Reading an antibody interface on a BrnT family toxin

The binder covers a surface of a bacterial BrnT family toxin made of strands, loops and neighbouring helices, where hydrophobic side chains lie among charged ones.

Target sequence: MEFEWNSSKERINHKKHGIWFDEAKTCWSDSHSLEFYDEPHSQSEDRFLKLGYSLKGRLLMTSFCERVHGNTIRLISSRRATDKERRFYEERI

Starting antibody Fv: VH: EVQLVESGGGLVQPGRSLRLSCTASGFTFSYYLMSWVRQAPGKGLEWVAEILNKKYDGHTEYAESVKGRFTISRDDSKSIVYLQMNSLRTEDTALYYCTRILVTIDDETDDFHILMDVWGKGTTVTVSS VL: DIQMTQSPSSVSASVGDRVTITCRASQSIDDDLNWYQQKPGKAPKLLIYAASKLQSGVPSRFSGSGSGTDFTLTISSLQPEDFASYFCQQTYALPYTFGGGTKVEME

Modelled complex:
């Protein structure tokens, strides 16, 4: 599995949310992570949301899309989970 | 055009089994969480089970009243969600609805919400001697 | 489990009336409250989610308010197609639970 992202968008994301995409991609190692279809943002391409723990121990909500038949994950944004999102995650682990 | 159609309901004796099916159309089925909700005659709605999308092993959750007896599953190639109901009891008598669960986040507030935005018309299960 | 108490159980009303339905949770559920409409023999239809957010395609005469434990669905001017049953639902915690319903019927 390969990851890609726009470096300018990553810098904006870090300024806004304090999250680098090198951390965000580690959420794919969380075997309990949850994924949702992001219908409102799927106008030109299908977008998804991943709710999972990074290797730094933070629960993140990460927006992404899939390329190359799911072999490549393109990261779009990442932020810390809200209290509601944490509750959802914890009820399903 | 989004549609859910349940089938497989019927009259069965207590202790027997029944399998419900819900056929989905008009949307990319594999992307969505699905659930079953039931309504006993003259009573309110009761959530029964949910199944997450199969990319994450189709994680399932159950109401306590059915845990260990009912199994929700999905076949994404056929766009079908199933409810296998074992050890049926008279209190399982109900109209069973298939529902699509949508998870949504408000862009401005990060307000996370769960809603059942599509329902079928239901299929009737009667458990009686 | 979070219990949802809905009132009234039924209301008789005429076209053009303002109809108010209430839902009370046994504990705070923040704004994690949905409203559904169901006509006899038909599938339920989502009207409002997050206590106050109108689902796409739902007429603006429907509105929701409340947070915490007390919630209200209002139909500002009842139309002929609004005679139906209405249910609230909490999605704050599993198991999701529903109110007992309110039947809005023609006077």
């Amino acid at each position: 599995m390969e990851f890609e992202w726009n470096s300018s968008k990553e810098r904006i994301n870090h300024k806004k949310h304090g999250i680098w995409f090198d951390e965000a991609k580690t959420c794919w190692s969380d075997s309990h992570s949850l994924e949702f279809y992001d219908e409102p943002h799927s106008q030109s391409e299908d977008r998804f949301l991943k709710l999972g723990y990074s290797l730094k121990g933070r629960l993140l909500m990460t927006s992404f899309c899939e390329r190359v038949h799911g072999n490549t994950i393109r990261l779009i944004s990442s932020r810390r989970a809200t209290d509601k999102e944490r509750r959802f995650y914890e009820e399903r682990i | 055009e989004v549609q859910l159609v349940e089938s497989g309901g019927g009259l069965v004796q207590p202790g027997r089994s029944l399998r419900l099916s819900c056929t989905a159309s008009g949307f990319t089925f594999s992307y969505y969480l699905m659930s079953w909700v039931r309504q006993a005659p003259g009573k309110g709605l009761e959530w029964v089970a949910e199944i997450l999308n199969k990319k994450y092993d189709g994680h399932t959750e159950y109401a306590e009243s059915v845990k260990g007896r009912f199994t929700i599953s999905r076949d994404d190639s056929k766009s079908i969600v199933y409810l296998q109901m074992n050890s049926l009891r008279t209190e399982d008598t109900a109209l069973y609805y298939c529902t699509r669960i949508l998870v949504t986040i408000d862009d401005e507030t990060d307000d996370f919400h769960i809603l059942m935005d599509v329902w079928g018309k239901g299929t009737t299960v009667t458990v009686s001697s | 489990d979070i219990q949802m108490t809905q009132s009234p159980s039924s209301v008789s009303a005429s076209v053009g009336d303002r109809v108010t339905i209430t839902c009370r949770a046994s504990q705070s559920i923040d704004d994690d409250l949905n409203w559904y409409q169901q006509k006899p023999g038909k599938a339920p239809k989502l009207l409002i989610y997050a206590a106050s957010k109108l689902q796409s395609g739902v007429p603006s005469r429907f509105s929701g308010s409340g947070s915490g434990t007390d919630f209200t669905l209002t139909i500002s001017s009842l139309q002929p197609e609004d005679f139906a049953s209405y249910f609230c639902q909490q999605t704050y915690a599993l198991p999701y639970t529903f109110g007992g319903g309110t039947k809005v019927e023609m006077e």

H: and L: mark the binder's heavy and light chains, target residues have no prefix, and numbering is sequential along each chain. Every structure and binding verdict here is computed, not measured. Each design is compared with the template, the best design so far.

Does H:H59F + H:D110W impair binding to the toxin?

Result: Yes, predicted binding is impaired. In CDR-H2, phenylalanine loses the histidine's hydrogen bond to the R92 backbone. In CDR-H3, tryptophan reaches H17 but gives up a salt bridge to R79. Either polar loss could be responsible.

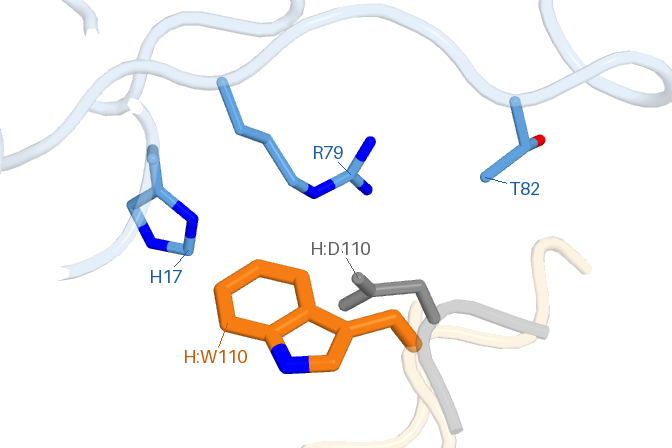
H:D110W beside H17, R79 and T82, with the old side chain gray, the new one orange and target residues blue. Dashes in these pictures mark polar contacts in a single prediction; only those that persist from model to model count as bonds in the text.

Does H:L102Q + L:Y92L help or hurt?

Result: It helps predicted binding and becomes the template. The CDR-H3 glutamine only grazes Y37 and E39. The CDR-L3 leucine still rests against R87, but a backbone hydrogen bond to it disappears, as does the salt bridge from L:D32 to R87. These contacts do not explain the gain.

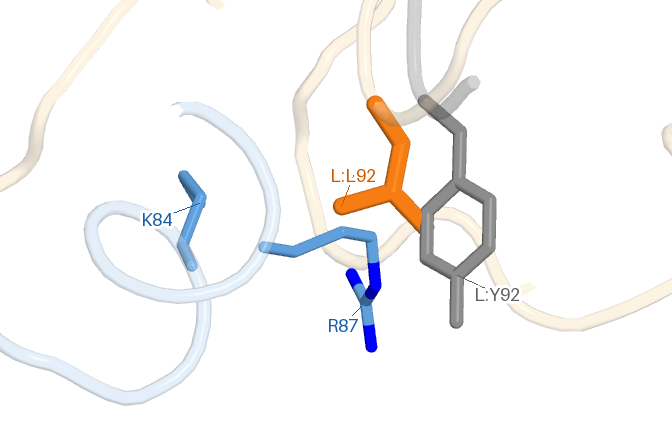
L:Y92L beside target K84 and R87.

Does L:A93S leave binding intact?

Result: Yes, predicted binding is essentially untouched, and the template stays. Alanine and serine both just brush R87 and E91 from CDR-L3, so the added hydroxyl seems to find little use.

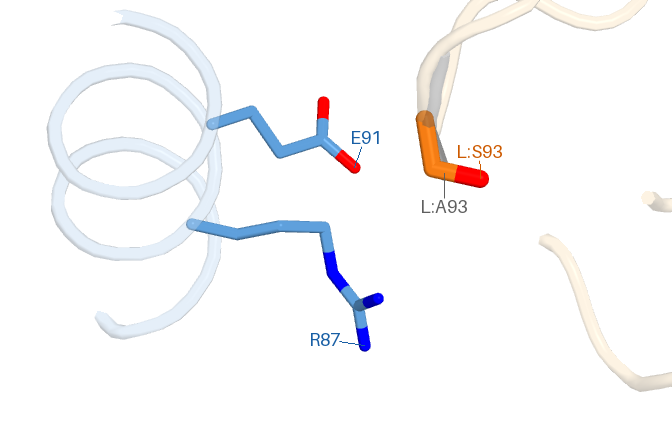
L:A93S beside target R87 and E91.

Does H:Y31W + H:D107E + H:I114V impair binding?

Result: No, it improves predicted binding, and all three mutations are kept. In CDR-H1, tryptophan covers Y37, D46 and F48 as tyrosine does, without the hydrogen bond to D46. In CDR-H3, H:E107 loses a hydrogen bond to H41, H:V114 keeps contact with F88, and H:Q102 gains a bond to the Y37 backbone. The broader ring may help, but its share cannot be separated.

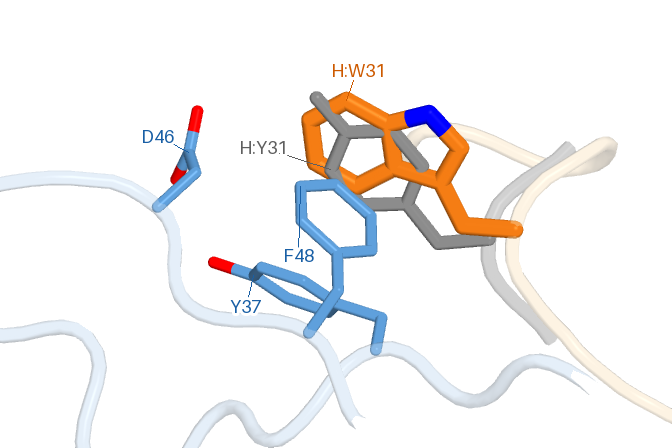
H:Y31W beside target Y37, D46 and F48.

Does H:K55S + H:Y56R help or hurt?

Result: It helps in the prediction, and both mutations join the template. Neither outgoing CDR-H2 residue holds a steady contact in the previous template. Now serine hydrogen-bonds to the E35 backbone, while arginine lies along H32, S33 and L34 and bonds to the backbones of H32 and R92. Together they appear to anchor the loop.

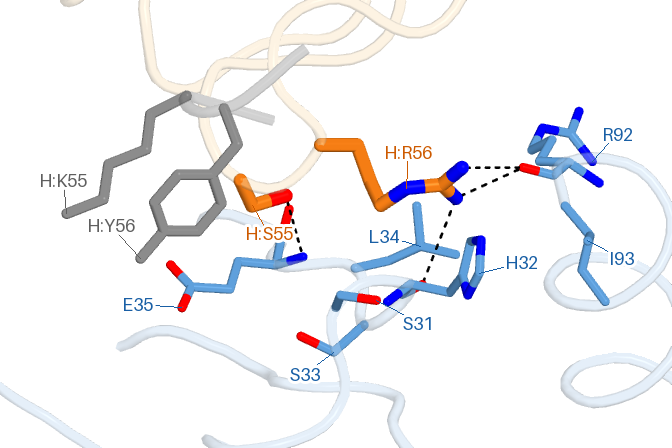
H:K55S + H:Y56R near target S31 to E35, R92 and I93, with the old binder laid onto the new pose.

Does L:D32K leave binding intact?

Result: Yes, and it improves predicted binding, so it is kept. This CDR-L1 charge reversal preserves contact with K84 but removes its salt bridges from both L:D32 and L:D31. Meanwhile H:Q102 bonds to the Y37 backbone and meets P40, and H:T104 bonds to D38. Lysine beside lysine offers no obvious advantage, so the benefit may come indirectly through CDR-H3.

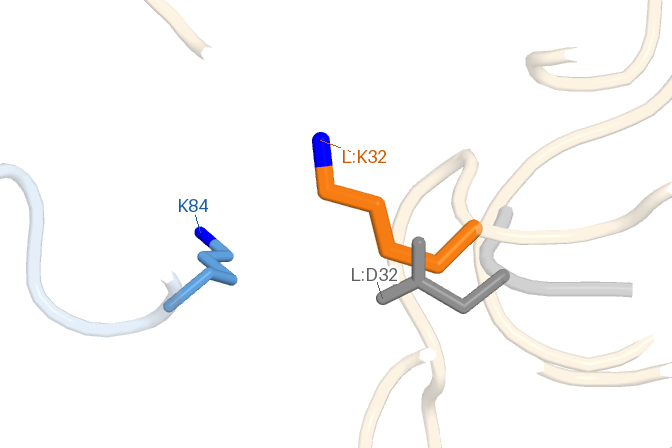
L:D32K beside target K84.

Does H:Y32L + H:F112I impair binding?

Result: Yes, predicted binding is severely impaired. The CDR-H1 leucine nearly loses Y37, and the CDR-H3 isoleucine keeps E85 and F88 but no longer reaches M61 or K84. Smaller aliphatic side chains probably cannot replace one or both aromatic rings.

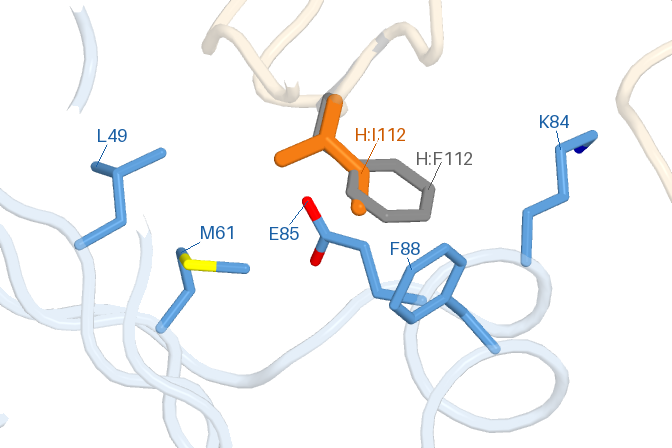
H:F112I among target L49, M61, K84, E85 and F88.

Does H:W31Y + H:Q102N + H:D110Y help or hurt?

Result: It hurts predicted binding. H:Y31 regains its hydrogen bond to D46, and H:Y110 adds contact with H17. However, asparagine, one carbon shorter than glutamine, loses the Y37 backbone bond and P40, while H:T104 lets go of D38, P40 and H41. Loosening this loop contact plausibly outweighs the gains.

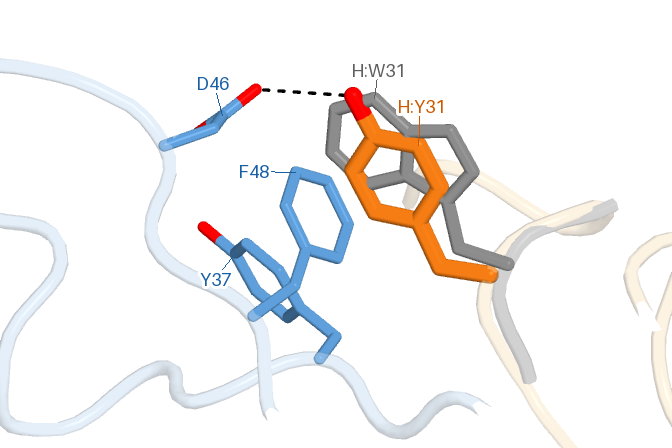
H:W31Y beside target Y37, D46 and F48.

Does H:F112V + L:L94Y leave binding intact?

Result: No, predicted binding falls sharply. Valine touches L49 and M61 but abandons the helix residues K84, E85 and F88. The CDR-L3 tyrosine meets F88 and bonds to R92, but the backbone bond to E91 goes. R92 also loses its salt bridge with H:E50 and its bond with H:H59, suggesting a disturbance along the whole helix.

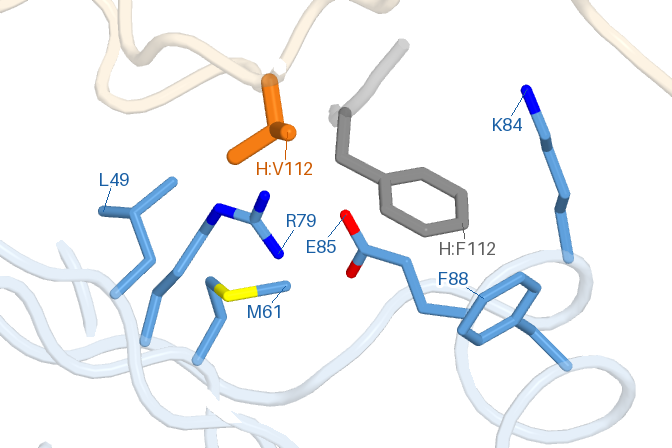
H:F112V among target L49, M61, R79, K84, E85 and F88.

Does H:T104R + L:D30M impair binding?

Result: Yes, binding is predicted to weaken. The CDR-H3 arginine trades threonine's hydrogen bonds to D38 and H41 for a salt bridge to E39, and neighbouring backbone bonds to Y37 and D38 vanish. The CDR-L1 methionine loses a salt bridge to K84. The new contacts apparently do not repay these losses.

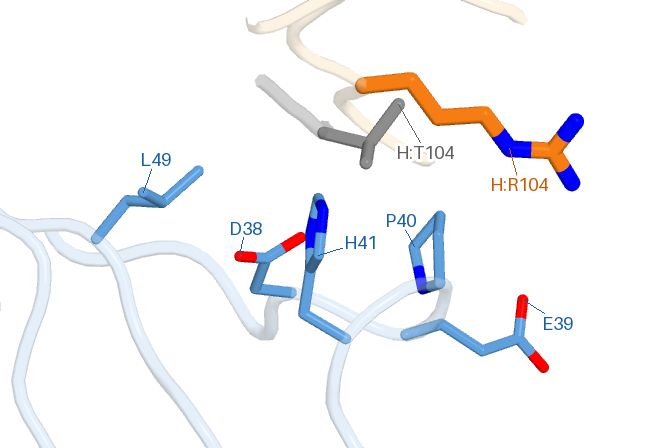
H:T104R beside target D38 to H41 and L49.

Does H:S55E help or hurt?

Result: Neither, in the prediction, so serine stays. Glutamate gains a salt bridge to K50 but loses the E35 backbone bond and sits near that residue's negative charge. The effects may cancel.

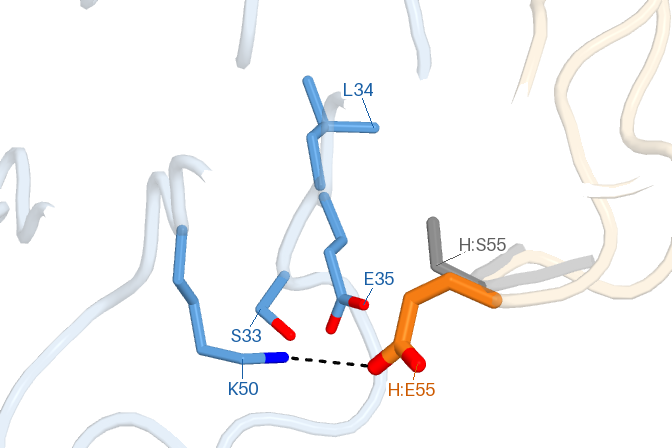
H:S55E beside target S33, L34, E35 and K50.

Does H:L33W + H:T104M + L:L92W leave binding intact?

Result: No, it impairs predicted binding. In CDR-H1, H:W33 extends beyond F36 to L34, E35, F88 and R92, and L:W92 adds R87. Methionine, however, lacks the hydroxyl that bonds to D38 and H41, and the neighbouring bonds to Y37 and D38 vanish again. Added bulk does not seem to compensate.

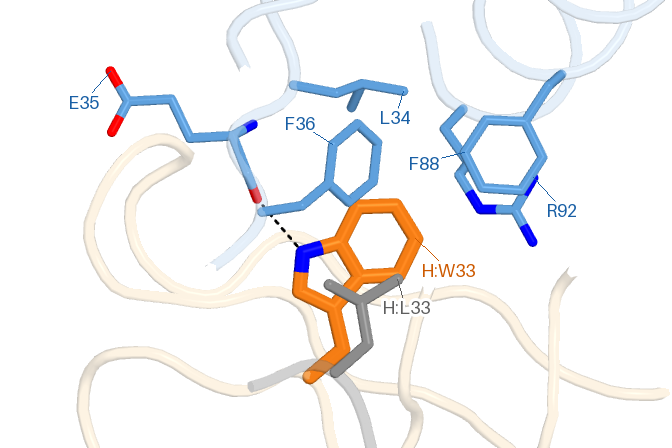
H:L33W among target L34, E35, F36, F88 and R92.

Does H:L52N impair binding?

Result: No, predicted binding is left intact, and the template is unchanged. Leucine leans on R92 from CDR-H2, whereas asparagine only skims L34 and R92, suggesting that this contact contributes little.

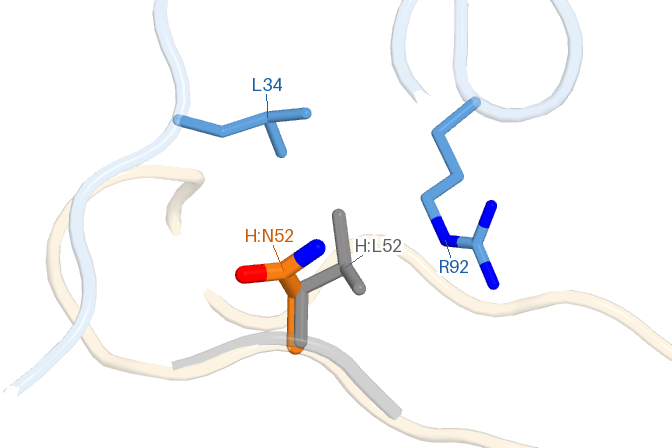
H:L52N beside target L34 and R92.

Does H:S55K + H:R56Y + L:L92Y help or hurt?

Result: Restoring these starting residues hurts predicted binding. Lysine forms a salt bridge with E35 but approaches the positive K50. H:Y56 bonds to the backbones of S33 and E35 instead of H32 and R92, while L:Y92 gains bonds to R87. Losing arginine's link between loop and helix may matter, though no design tests it alone.

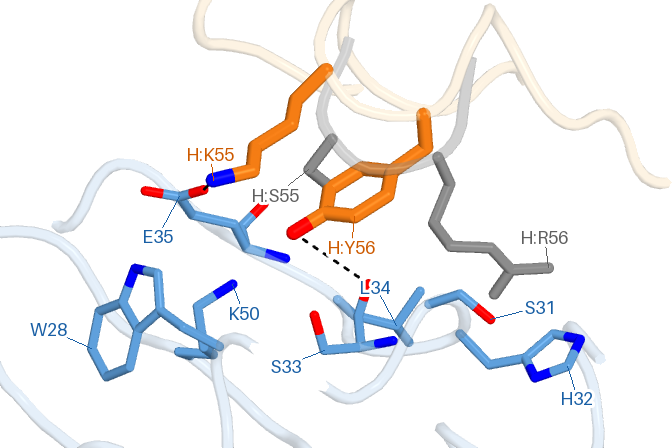
H:S55K + H:R56Y near target W28, S31 to E35 and K50.

Does H:N53D + H:F112Y leave binding intact?

Result: No, it impairs modelled binding. The CDR-H2 aspartate replaces a hydrogen bond to the E35 backbone with a negative charge near E35. Tyrosine loses M61 and the backbone bond to E85, perhaps because its hydroxyl suits this hydrophobic site poorly. Either mutation could carry the cost.

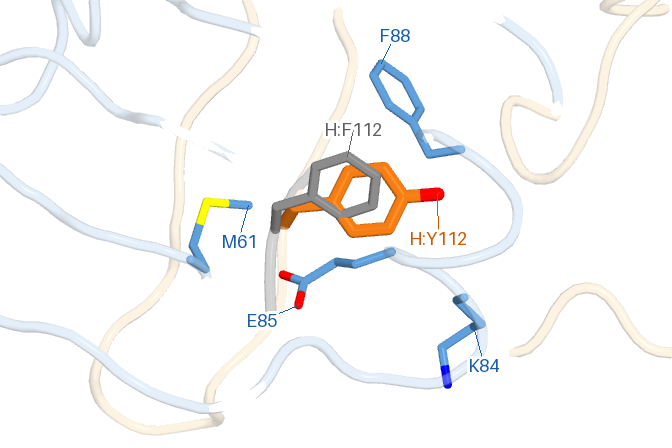
H:F112Y among target M61, K84, E85 and F88.

Does H:W31V + H:D111W impair binding?

Result: Yes, the predicted loss is large. Valine keeps Y37 and F48 but falls short of D46. The CDR-H3 tryptophan loses aspartate's hydrogen bond to T82 and finds little in return. Its neighbour H:F112 also loses K84 and the bond to E85, so the damage may spread along the loop.

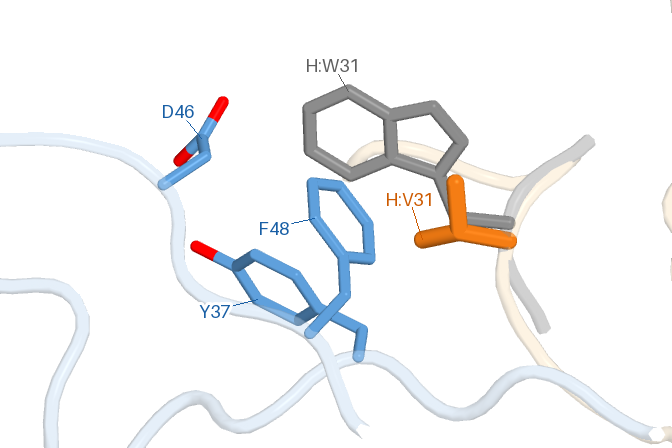
H:W31V beside target Y37, D46 and F48.

Does H:L52Y help or hurt?

Result: It hurts predicted binding. Tyrosine adds contact with L34 and a hydrogen bond to R92, but H:H59 stops resting against R92. Since the smaller asparagine is tolerated here, crowding is a plausible cause.

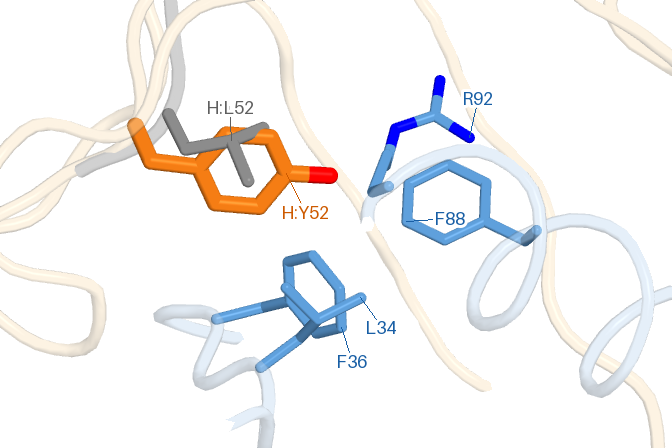
H:L52Y among target L34, F36, F88 and R92.

Does L:L94V leave binding intact?

Result: Yes, predicted binding is about the same, and leucine stays. Valine loses contact with R92 but retains the backbone bond to E91, which apparently needs no longer side chain.

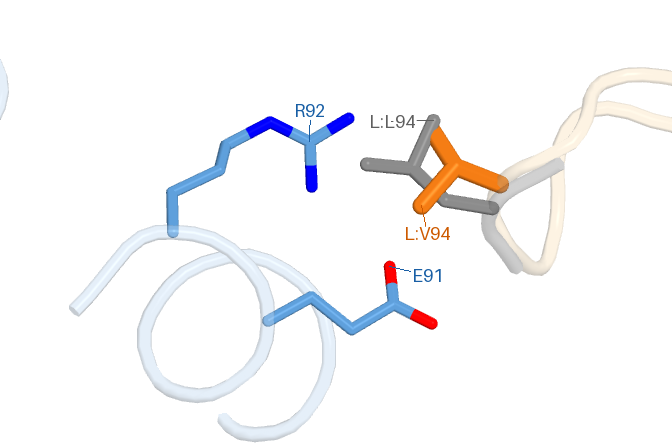
L:L94V beside target E91 and R92.

The best design carries H:Y31W + H:K55S + H:Y56R + H:L102Q + H:D107E + H:I114V + L:D32K + L:Y92L. It is predicted to bind far better than the start, with a confidently modelled interface.

Final sequence: VH: EVQLVESGGGLVQPGRSLRLSCTASGFTFSWYLMSWVRQAPGKGLEWVAEILNKSRDGHTEYAESVKGRFTISRDDSKSIVYLQMNSLRTEDTALYYCTRIQVTIDEETDDFHVLMDVWGKGTTVTVSS VL: DIQMTQSPSSVSASVGDRVTITCRASQSIDDKLNWYQQKPGKAPKLLIYAASKLQSGVPSRFSGSGSGTDFTLTISSLQPEDFASYFCQQTLALPYTFGGGTKVEME

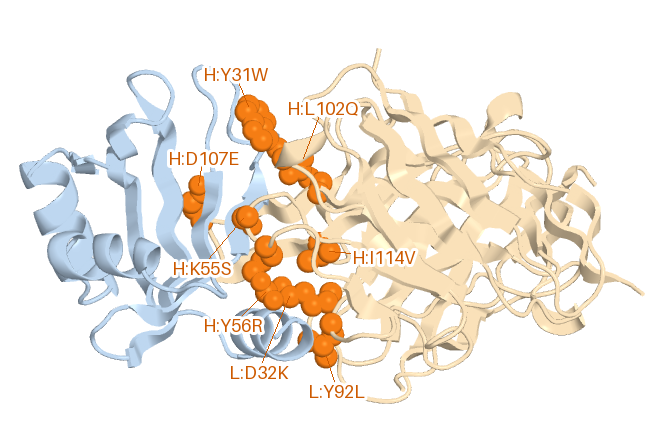
The whole final complex, with the target pale blue, the binder pale orange and side chains that differ from the start as orange spheres.

What does this target want from a binder? The predictions favor aromatic rings at H:W31 and H:Y32 against Y37, and H:F112 between M61 and the helix bearing F88. Around them, they favor hydrogen-bonding side chains: H:Q102 and H:T104 along Y37 to H41, H:N53 and H:S55 at the E35 backbone, H:R56 and H:H59 at the R92 backbone, and H:D111 at T82. Most of these preferences are inferred from combined mutations. Only L:D32K improves predicted binding in a test of its own.

The predictions tolerate modest changes at H:L52, H:S55, L:A93 and L:L94. They disfavor designs that shrink the aromatic anchors, put large rings at heavy positions 52, 110 or 111, or replace H:T104 with a long side chain, even when the replacement makes new contacts.